The surface covered by this nanobody, on a bacterial MEKHLA domain-containing protein, ran from a helix near the N-terminus across neighbouring strands and a short loop. Every structure and outcome described here was computed, and none was measured in a binding experiment.

Target sequence: MPPSAPQTTLLARIDDCYRALSGHDLYCPDAIADRYHWLHAQAPYAILAHDASADPVFFYANRCALRCFKYSEDEMLALPSRLSAAPANRAERQRLLDAVAQRGIADGYSGQRVDKQGNRFVIHDGEVWQLGFGSSAGWGQAALFWPSPRHTVVLA

Starting nanobody: EVQLLESGGGLVQPGGSLRLSCAASGRDAGEYSMGWFRQAPGKGREFVATIRASGGSTYYGDSVKGRFTISRDNSKNTAYLQMNSLRAEDTAVYYCAALPPQIKNVYFEPLYFYWGQGTQVTVSS

Predicted starting complex, target first:
């Protein structure tokens, strides 16, 4: 389904934050005319975002993310982000936190997540970035990940 | 691209009432949830009320619950804040703000993407 105009605005702001920190836009093939429709509905990788409140709740998930986690959109957008995580290695988590604190973005991670049924699945080539980095009004954190290693995905 | 314009502020005595309006314009303005925040001198912004774009669910800050009522007229893309039983501590600049409709956490100020210029409400004897 195509995104609504407010969803497009939200995704565009997430993308702007990614570009400011990474130096390039979220991956989308040059031939695609409607970039935010592709990122939302067709991208072969998951995009997620949660707020910066004391107990963060997701406020964005693309179709790939919903398929991986097996939630409906309404369920996912009411989910505390802590409920989607598998137990994490403390040292690896600290490295990601340090990178995010210093540069606002971290990449190159993989690990496990837990879907709605409690089943574990592996994520690949993960990236995480701050929304509003360097601003007193930081509004959240976004992440992307590939459900299969990126180099094995056929984009057509 | 959503623009918000508040009106209806002014001076009122304790126990009085005042109605604020927020007119929203822009192509997609009607899709946004609309809310109010207030900022007293020397303080941070405080959540007052929000009404969701669809379903009309309303949410209130604890300090105003029972005294303030938020409503909207979708034909005019306008939100209203009816403020009754006003107290001195209600004195503040009141800001209208717009929240993307998919965002459930109506209380978290940084998620409101569009803001009005503010209107002063003064409750004074």

The target's helix presented A5, P6, Q7, L10 and R13, its strands D51, F59 and W139, and its loop A52 and S53. The binder's CDR1 lay against the start of the helix, and CDR3 made the remaining contacts. All mutations were made in the binder.

## Mutant 1

L111A+F113H changed two CDR3 residues: L111 had rested on target D51, F59 and W139, and F113 on target L10, R13 and W139. The pair was predicted to destabilize the complex greatly, and no reliable pose emerged. A shorter side chain and a more polar ring probably removed hydrophobic cover from the target's tryptophan, though their effects could not be separated.

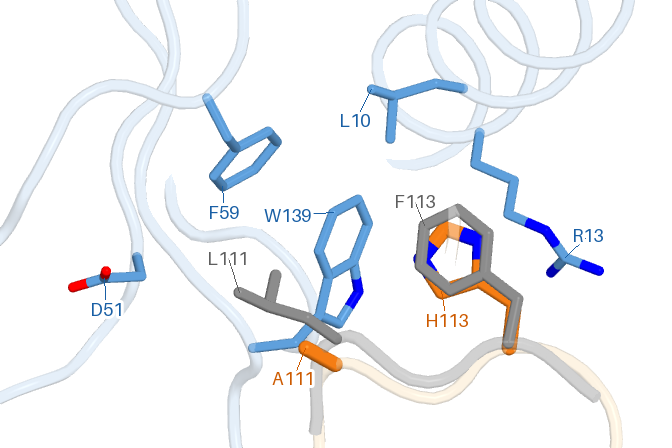
L111A+F113H near target L10, R13, D51, F59 and W139, with old side chains in gray, new ones in orange and target residues in blue. Only one of the repeated predictions is pictured each time, with dashes for its possible hydrogen bonds; the text follows the consensus of the predictions, so the two can differ.

## Mutant 2

L111G+F113Y altered the same two neighbours of target W139, again in the starting design. Predicted binding diminished sharply, and the binder could not be placed with confidence. Tyrosine keeps an aromatic ring, so suspicion fell on glycine, which removes the side chain and loosens the backbone, but the added hydroxyl may also have mattered.

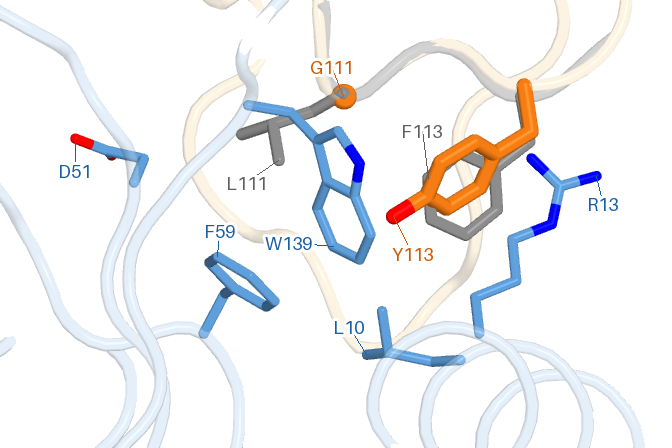
L111G+F113Y laid onto the earlier pose, beside target L10, R13, D51, F59 and W139.

## Mutant 3

In P101R+I103L, the original proline had touched target P6 and the isoleucine target F59. This mutant was predicted to destabilize the complex severely, leaving its contacts uncertain. Exchanging a rigid ring for a long, charged side chain may have disturbed the shape of CDR3, and leucine's different branching could have contributed.

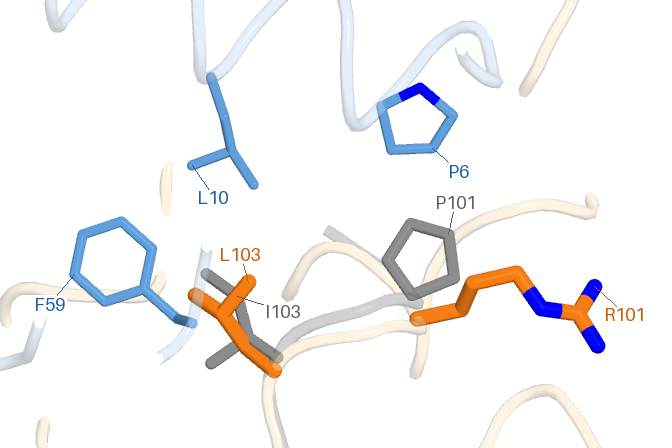
P101R+I103L with target P6, L10 and F59.

## Mutant 4

F108Y+P110V+L111F replaced three residues that met target W139. F108 had also covered target D51, A52 and S53, and L111 target D51 and F59. A large loss of binding was predicted, with no dependable pose. All three replacements were largely hydrophobic, which suggested that shape and loop geometry mattered here as well as nonpolar character.

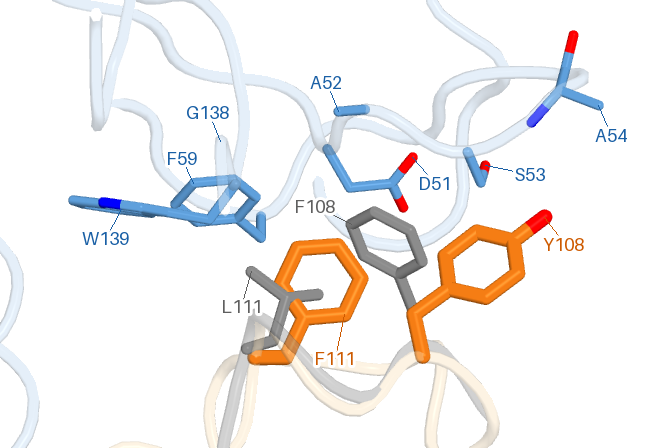
F108Y+L111F superimposed on the earlier pose, near target D51, A52, S53, F59 and W139.

## Mutant 5

I103K+P110G changed the isoleucine on target F59 and the proline on target W139. The mutations were predicted to destabilize the complex strongly, and the starting design remained the running best. There was no trustworthy pose to inspect, but a charge at a nonpolar contact and a more flexible loop were both plausible costs.

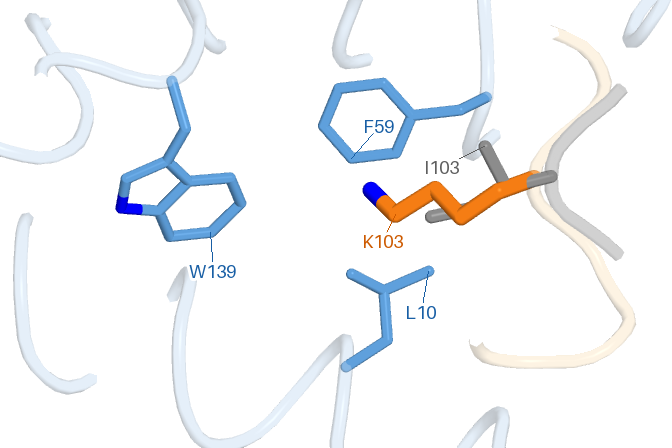
I103K laid onto the earlier pose, with target L10, F59 and W139.

## Mutant 6

M34L+I103V+F113L combined three hydrophobic exchanges. M34 had made no lasting target contact, I103 had met target F59, and F113 had lain against target L10, R13 and W139. The combination was predicted to boost binding and became the running best.

L113 settled on target T9, L10 and R13, away from W139, while V103 only grazed target L10 and F59. Binder Q102 and K104 reached target L77, and binder L111 lost target D51. Smaller side chains may have let CDR3 seat differently, although no single mutation could take the credit.

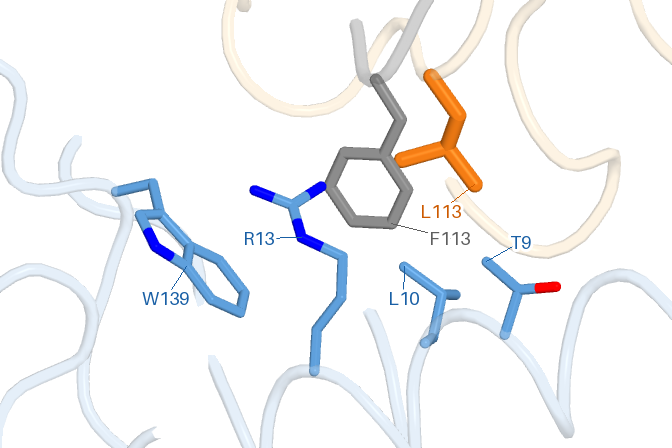
F113L with target T9, L10, R13 and W139.

## Mutant 7

S33N+F108N paired a CDR1 position lacking steady contact with the ring that covered target D51, A52, S53 and W139. Predicted binding fell far below that of the running best. N33 remained off the interface, and N108 merely brushed target D51 and A52. The loss of a broad aromatic surface was the likelier cause.

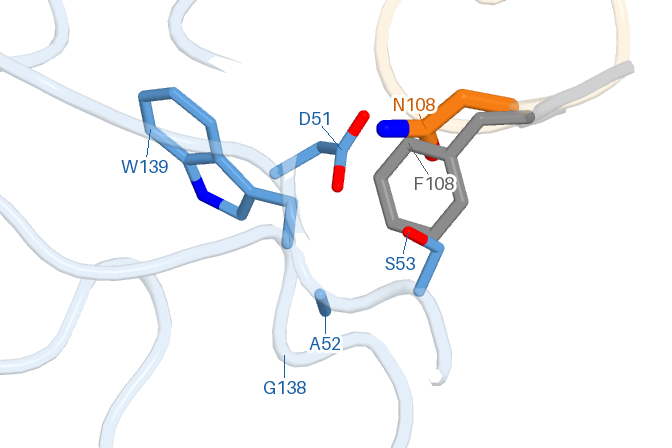
F108N with target D51, A52, S53, G138 and W139.

## Mutant 8

A53G+L99I+Y107N changed one CDR2 and two CDR3 residues, none in steady contact with the target. Together they were predicted to stabilize the complex, and all three were carried forward.

The new residues made no lasting contacts either. However, binder V103 now rested on target F59, binder K104 formed a salt bridge with target D74, and binder N105 met target V57. The benefit was presumably indirect, perhaps through a shift in loop conformation.

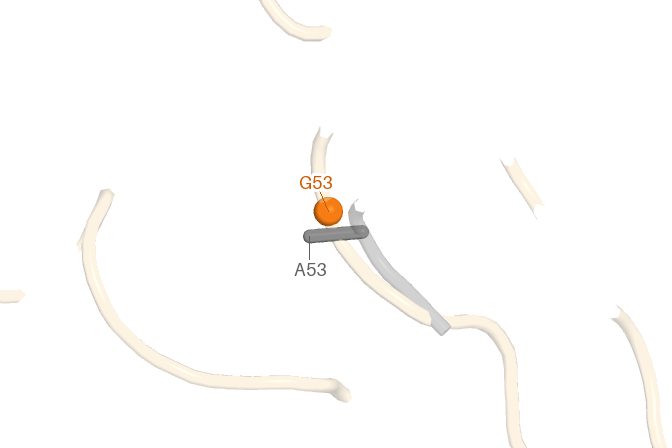
The binder's A53G, with no target residue near enough to draw.

## Mutant 9

F108P+L113A removed the ring lying on target D51, A52, S53 and W139 and shortened the leucine on target T9, L10 and R13. It was predicted to diminish binding and was not kept.

P108 had no steady partner, and A113 just skimmed target T9. Binder K104 lost its salt bridge, and binder N105 lost target S53 and V57. New contacts, including hydrogen bonds from binder Y32 to target T9 and from the binder's P110 backbone to target R13, apparently could not replace the missing packing.

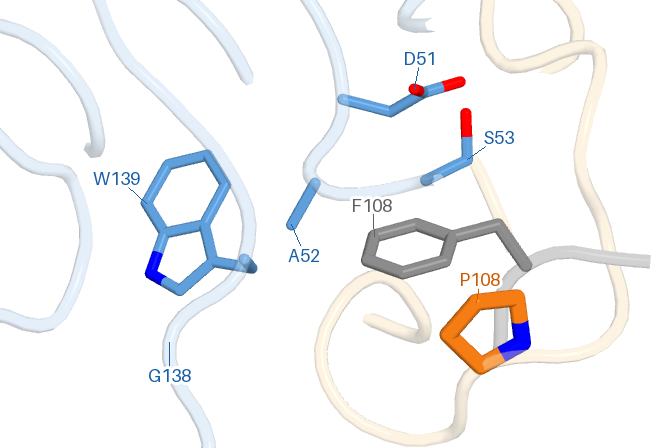
F108P with target D51, A52, S53, G138 and W139.

## Mutant 10

Y32W+S57T+I99L enlarged the aromatic residue on target P6 and changed two binder positions without steady contacts, restoring the original leucine at 99. The complex was predicted to be much less stable.

W32 still lay on target P6, and T57 and L99 stayed off the interface, yet binder V103 lost target F59 and binder N105 lost target V57. Either the bulkier ring or the reversal at 99 might have displaced CDR3; both lost contacts had been gained in the mutant that introduced I99.

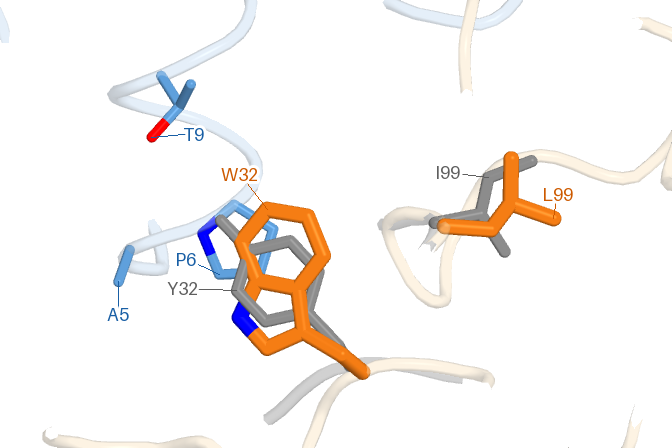
Y32W+I99L with target A5, P6 and T9.

## Mutant 11

Before P100L+Q102K+Y114N, P100 had contacted target P6 and L10, Q102 had met target L77, and Y114 had grazed target T9. The mutations were predicted to diminish binding greatly.

L100 covered target P6, Q7 and L10, and K102 formed salt bridges with target E73 and D74, while N114 had no steady contact. Despite these and other gains, binder E31 and P101 left target P6, and binder V103 left target F59. Removing proline may have reshaped the loop at a cost that salt bridges could not repay.

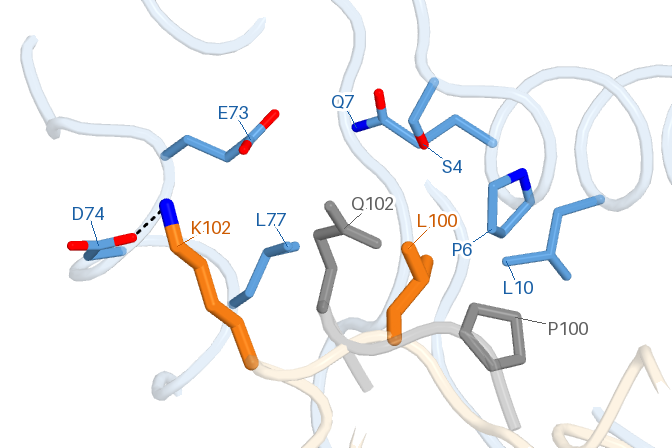
P100L+Q102K with target P6, Q7, L10, E73, D74 and L77.

## Mutant 12

A29S+S33N altered two CDR1 residues that had no persistent target contact. This pair was predicted to boost binding, giving a new running best.

Neither new residue engaged the target, but binder E31 gained a hydrogen bond to the backbone of target A5, and binder Q102 one to target S4. The salt bridge from binder K104 to target D74 disappeared. An adjustment of CDR1 may have improved its fit to the helix. The presence of S33N here also pointed to F108N as the main liability in mutant 7, although the backgrounds differed.

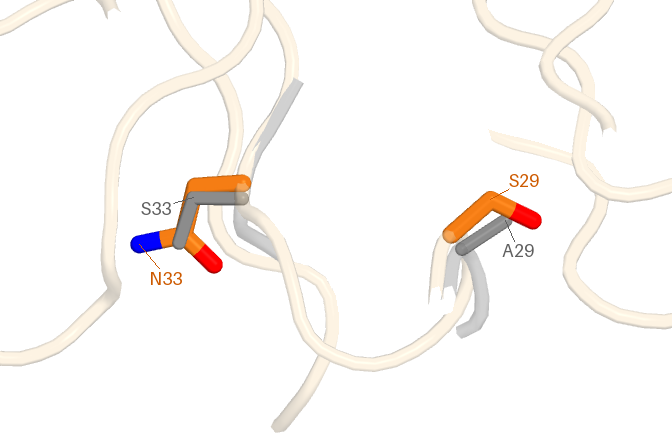
A29S+S33N, with no target residue close enough to show.

## Mutant 13

V103N+F108Y added polar groups where valine had touched target F59 and phenylalanine had covered target D51, A52, S53 and W139. It was predicted to destabilize the complex, so the running best stood.

N103 hydrogen-bonded to the backbone of target F59. Y108 kept its packing on target D51 and bonded to the backbones of target A52 and W139. Binder L113 gained contacts, but binder P100, Q102 and N105 lost target L10, L77 and S53, respectively. Polar groups must shed water to enter an interface, so the new bonds may have been a poor exchange for nonpolar packing.

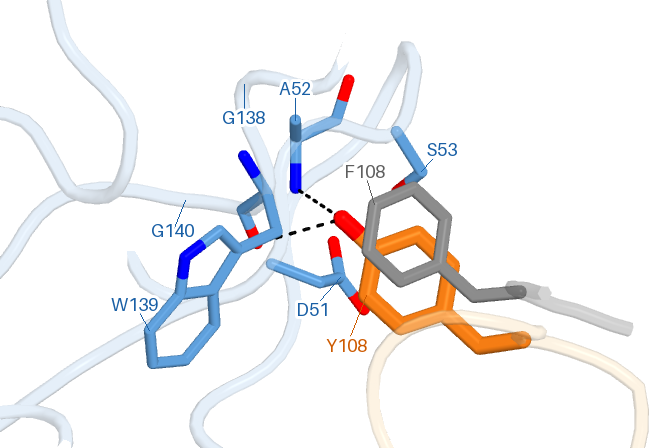
F108Y with target D51, A52, S53, G138, W139 and G140.

## Mutant 14

E31R+Y32G+L111T changed both CDR1 residues on target P6, of which E31 also bonded to the target's A5 backbone, along with the leucine on target F59 and W139. Predicted binding dropped steeply, and no pose could be trusted. Charge reversal, loss of a ring and a smaller, polar residue at 111 could each have contributed.

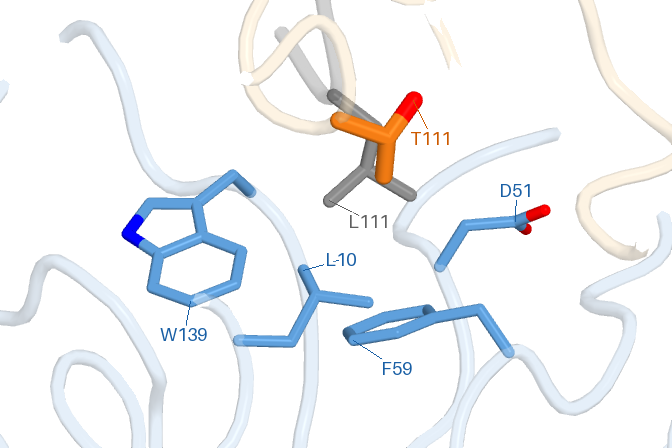
L111T with target L10, D51, F59 and W139.

## Mutant 15

Y32Q+L111M replaced the tyrosine on target P6 and the leucine on target F59 and W139. The pair was predicted to destabilize the complex by a wide margin.

M111 retained both aromatic partners, whereas Q32 scarcely reached target P6. Binder E31 lost its bond to target A5, and binder P100 lost target P6, although binder K104 and N105 gained contacts elsewhere. This pattern suggested a loosened hold on the helix, without excluding a cost from methionine.

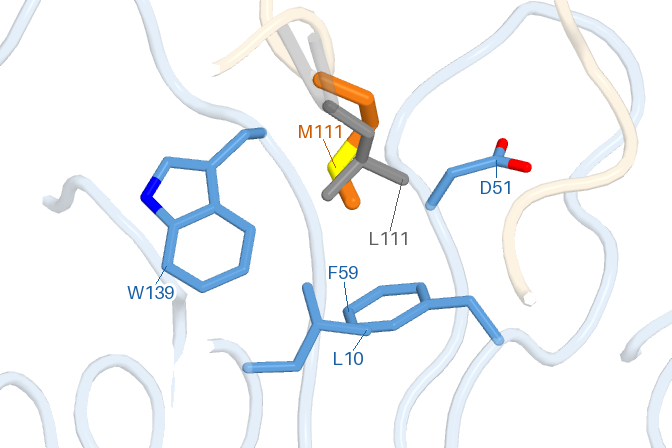
L111M with target L10, D51, F59 and W139.

## The final design

The best design overall was mutant 12, which carried A29S+S33N+M34L+A53G+L99I+I103V+Y107N+F113L. It was predicted to form a far more stable complex than the starting nanobody, and its interface was modelled with confidence.

Final nanobody: EVQLLESGGGLVQPGGSLRLSCAASGRDSGEYNLGWFRQAPGKGREFVATIRGSGGSTYYGDSVKGRFTISRDNSKNTAYLQMNSLRAEDTAVYYCAAIPPQVKNVNFEPLYLYWGQGTQVTVSS

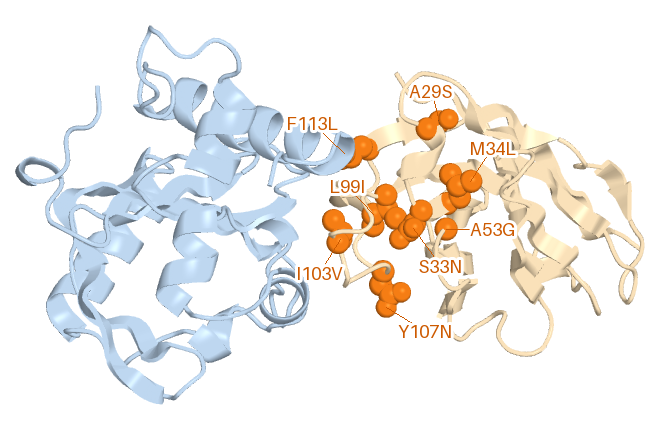
The whole final complex, with the target in pale blue, the binder in pale orange and side chains that differ from the start as orange spheres.

On the target's strands and loop, the predictions favored a closely fitted nonpolar surface. Binder F108 spanned target D51, A52, S53 and W139, binder P110 lay on W139, binder L111 bridged target F59 and W139, and a compact valine at binder position 103 met F59. Alongside them, the amide of binder N105 hydrogen-bonded to target D51 and S53.

At the helix, they favored the rings of binder Y32, P100 and P101 around target P6, and leucine at binder position 113 against target T9 and R13. Binder D28 touched target A5, while the polar E31 and Q102 supplied hydrogen bonds to the target's A5 backbone and S4.

Because mutations always came in groups, individual preferences remained inferences. The predictions disfavored combinations that removed the CDR3 prolines, replaced binder Y32, F108 or L111, or traded nonpolar packing for extra polar bonds. They favored keeping those residues while tuning the size of the hydrophobic side chains at 103 and 113 and the loop positions behind the interface.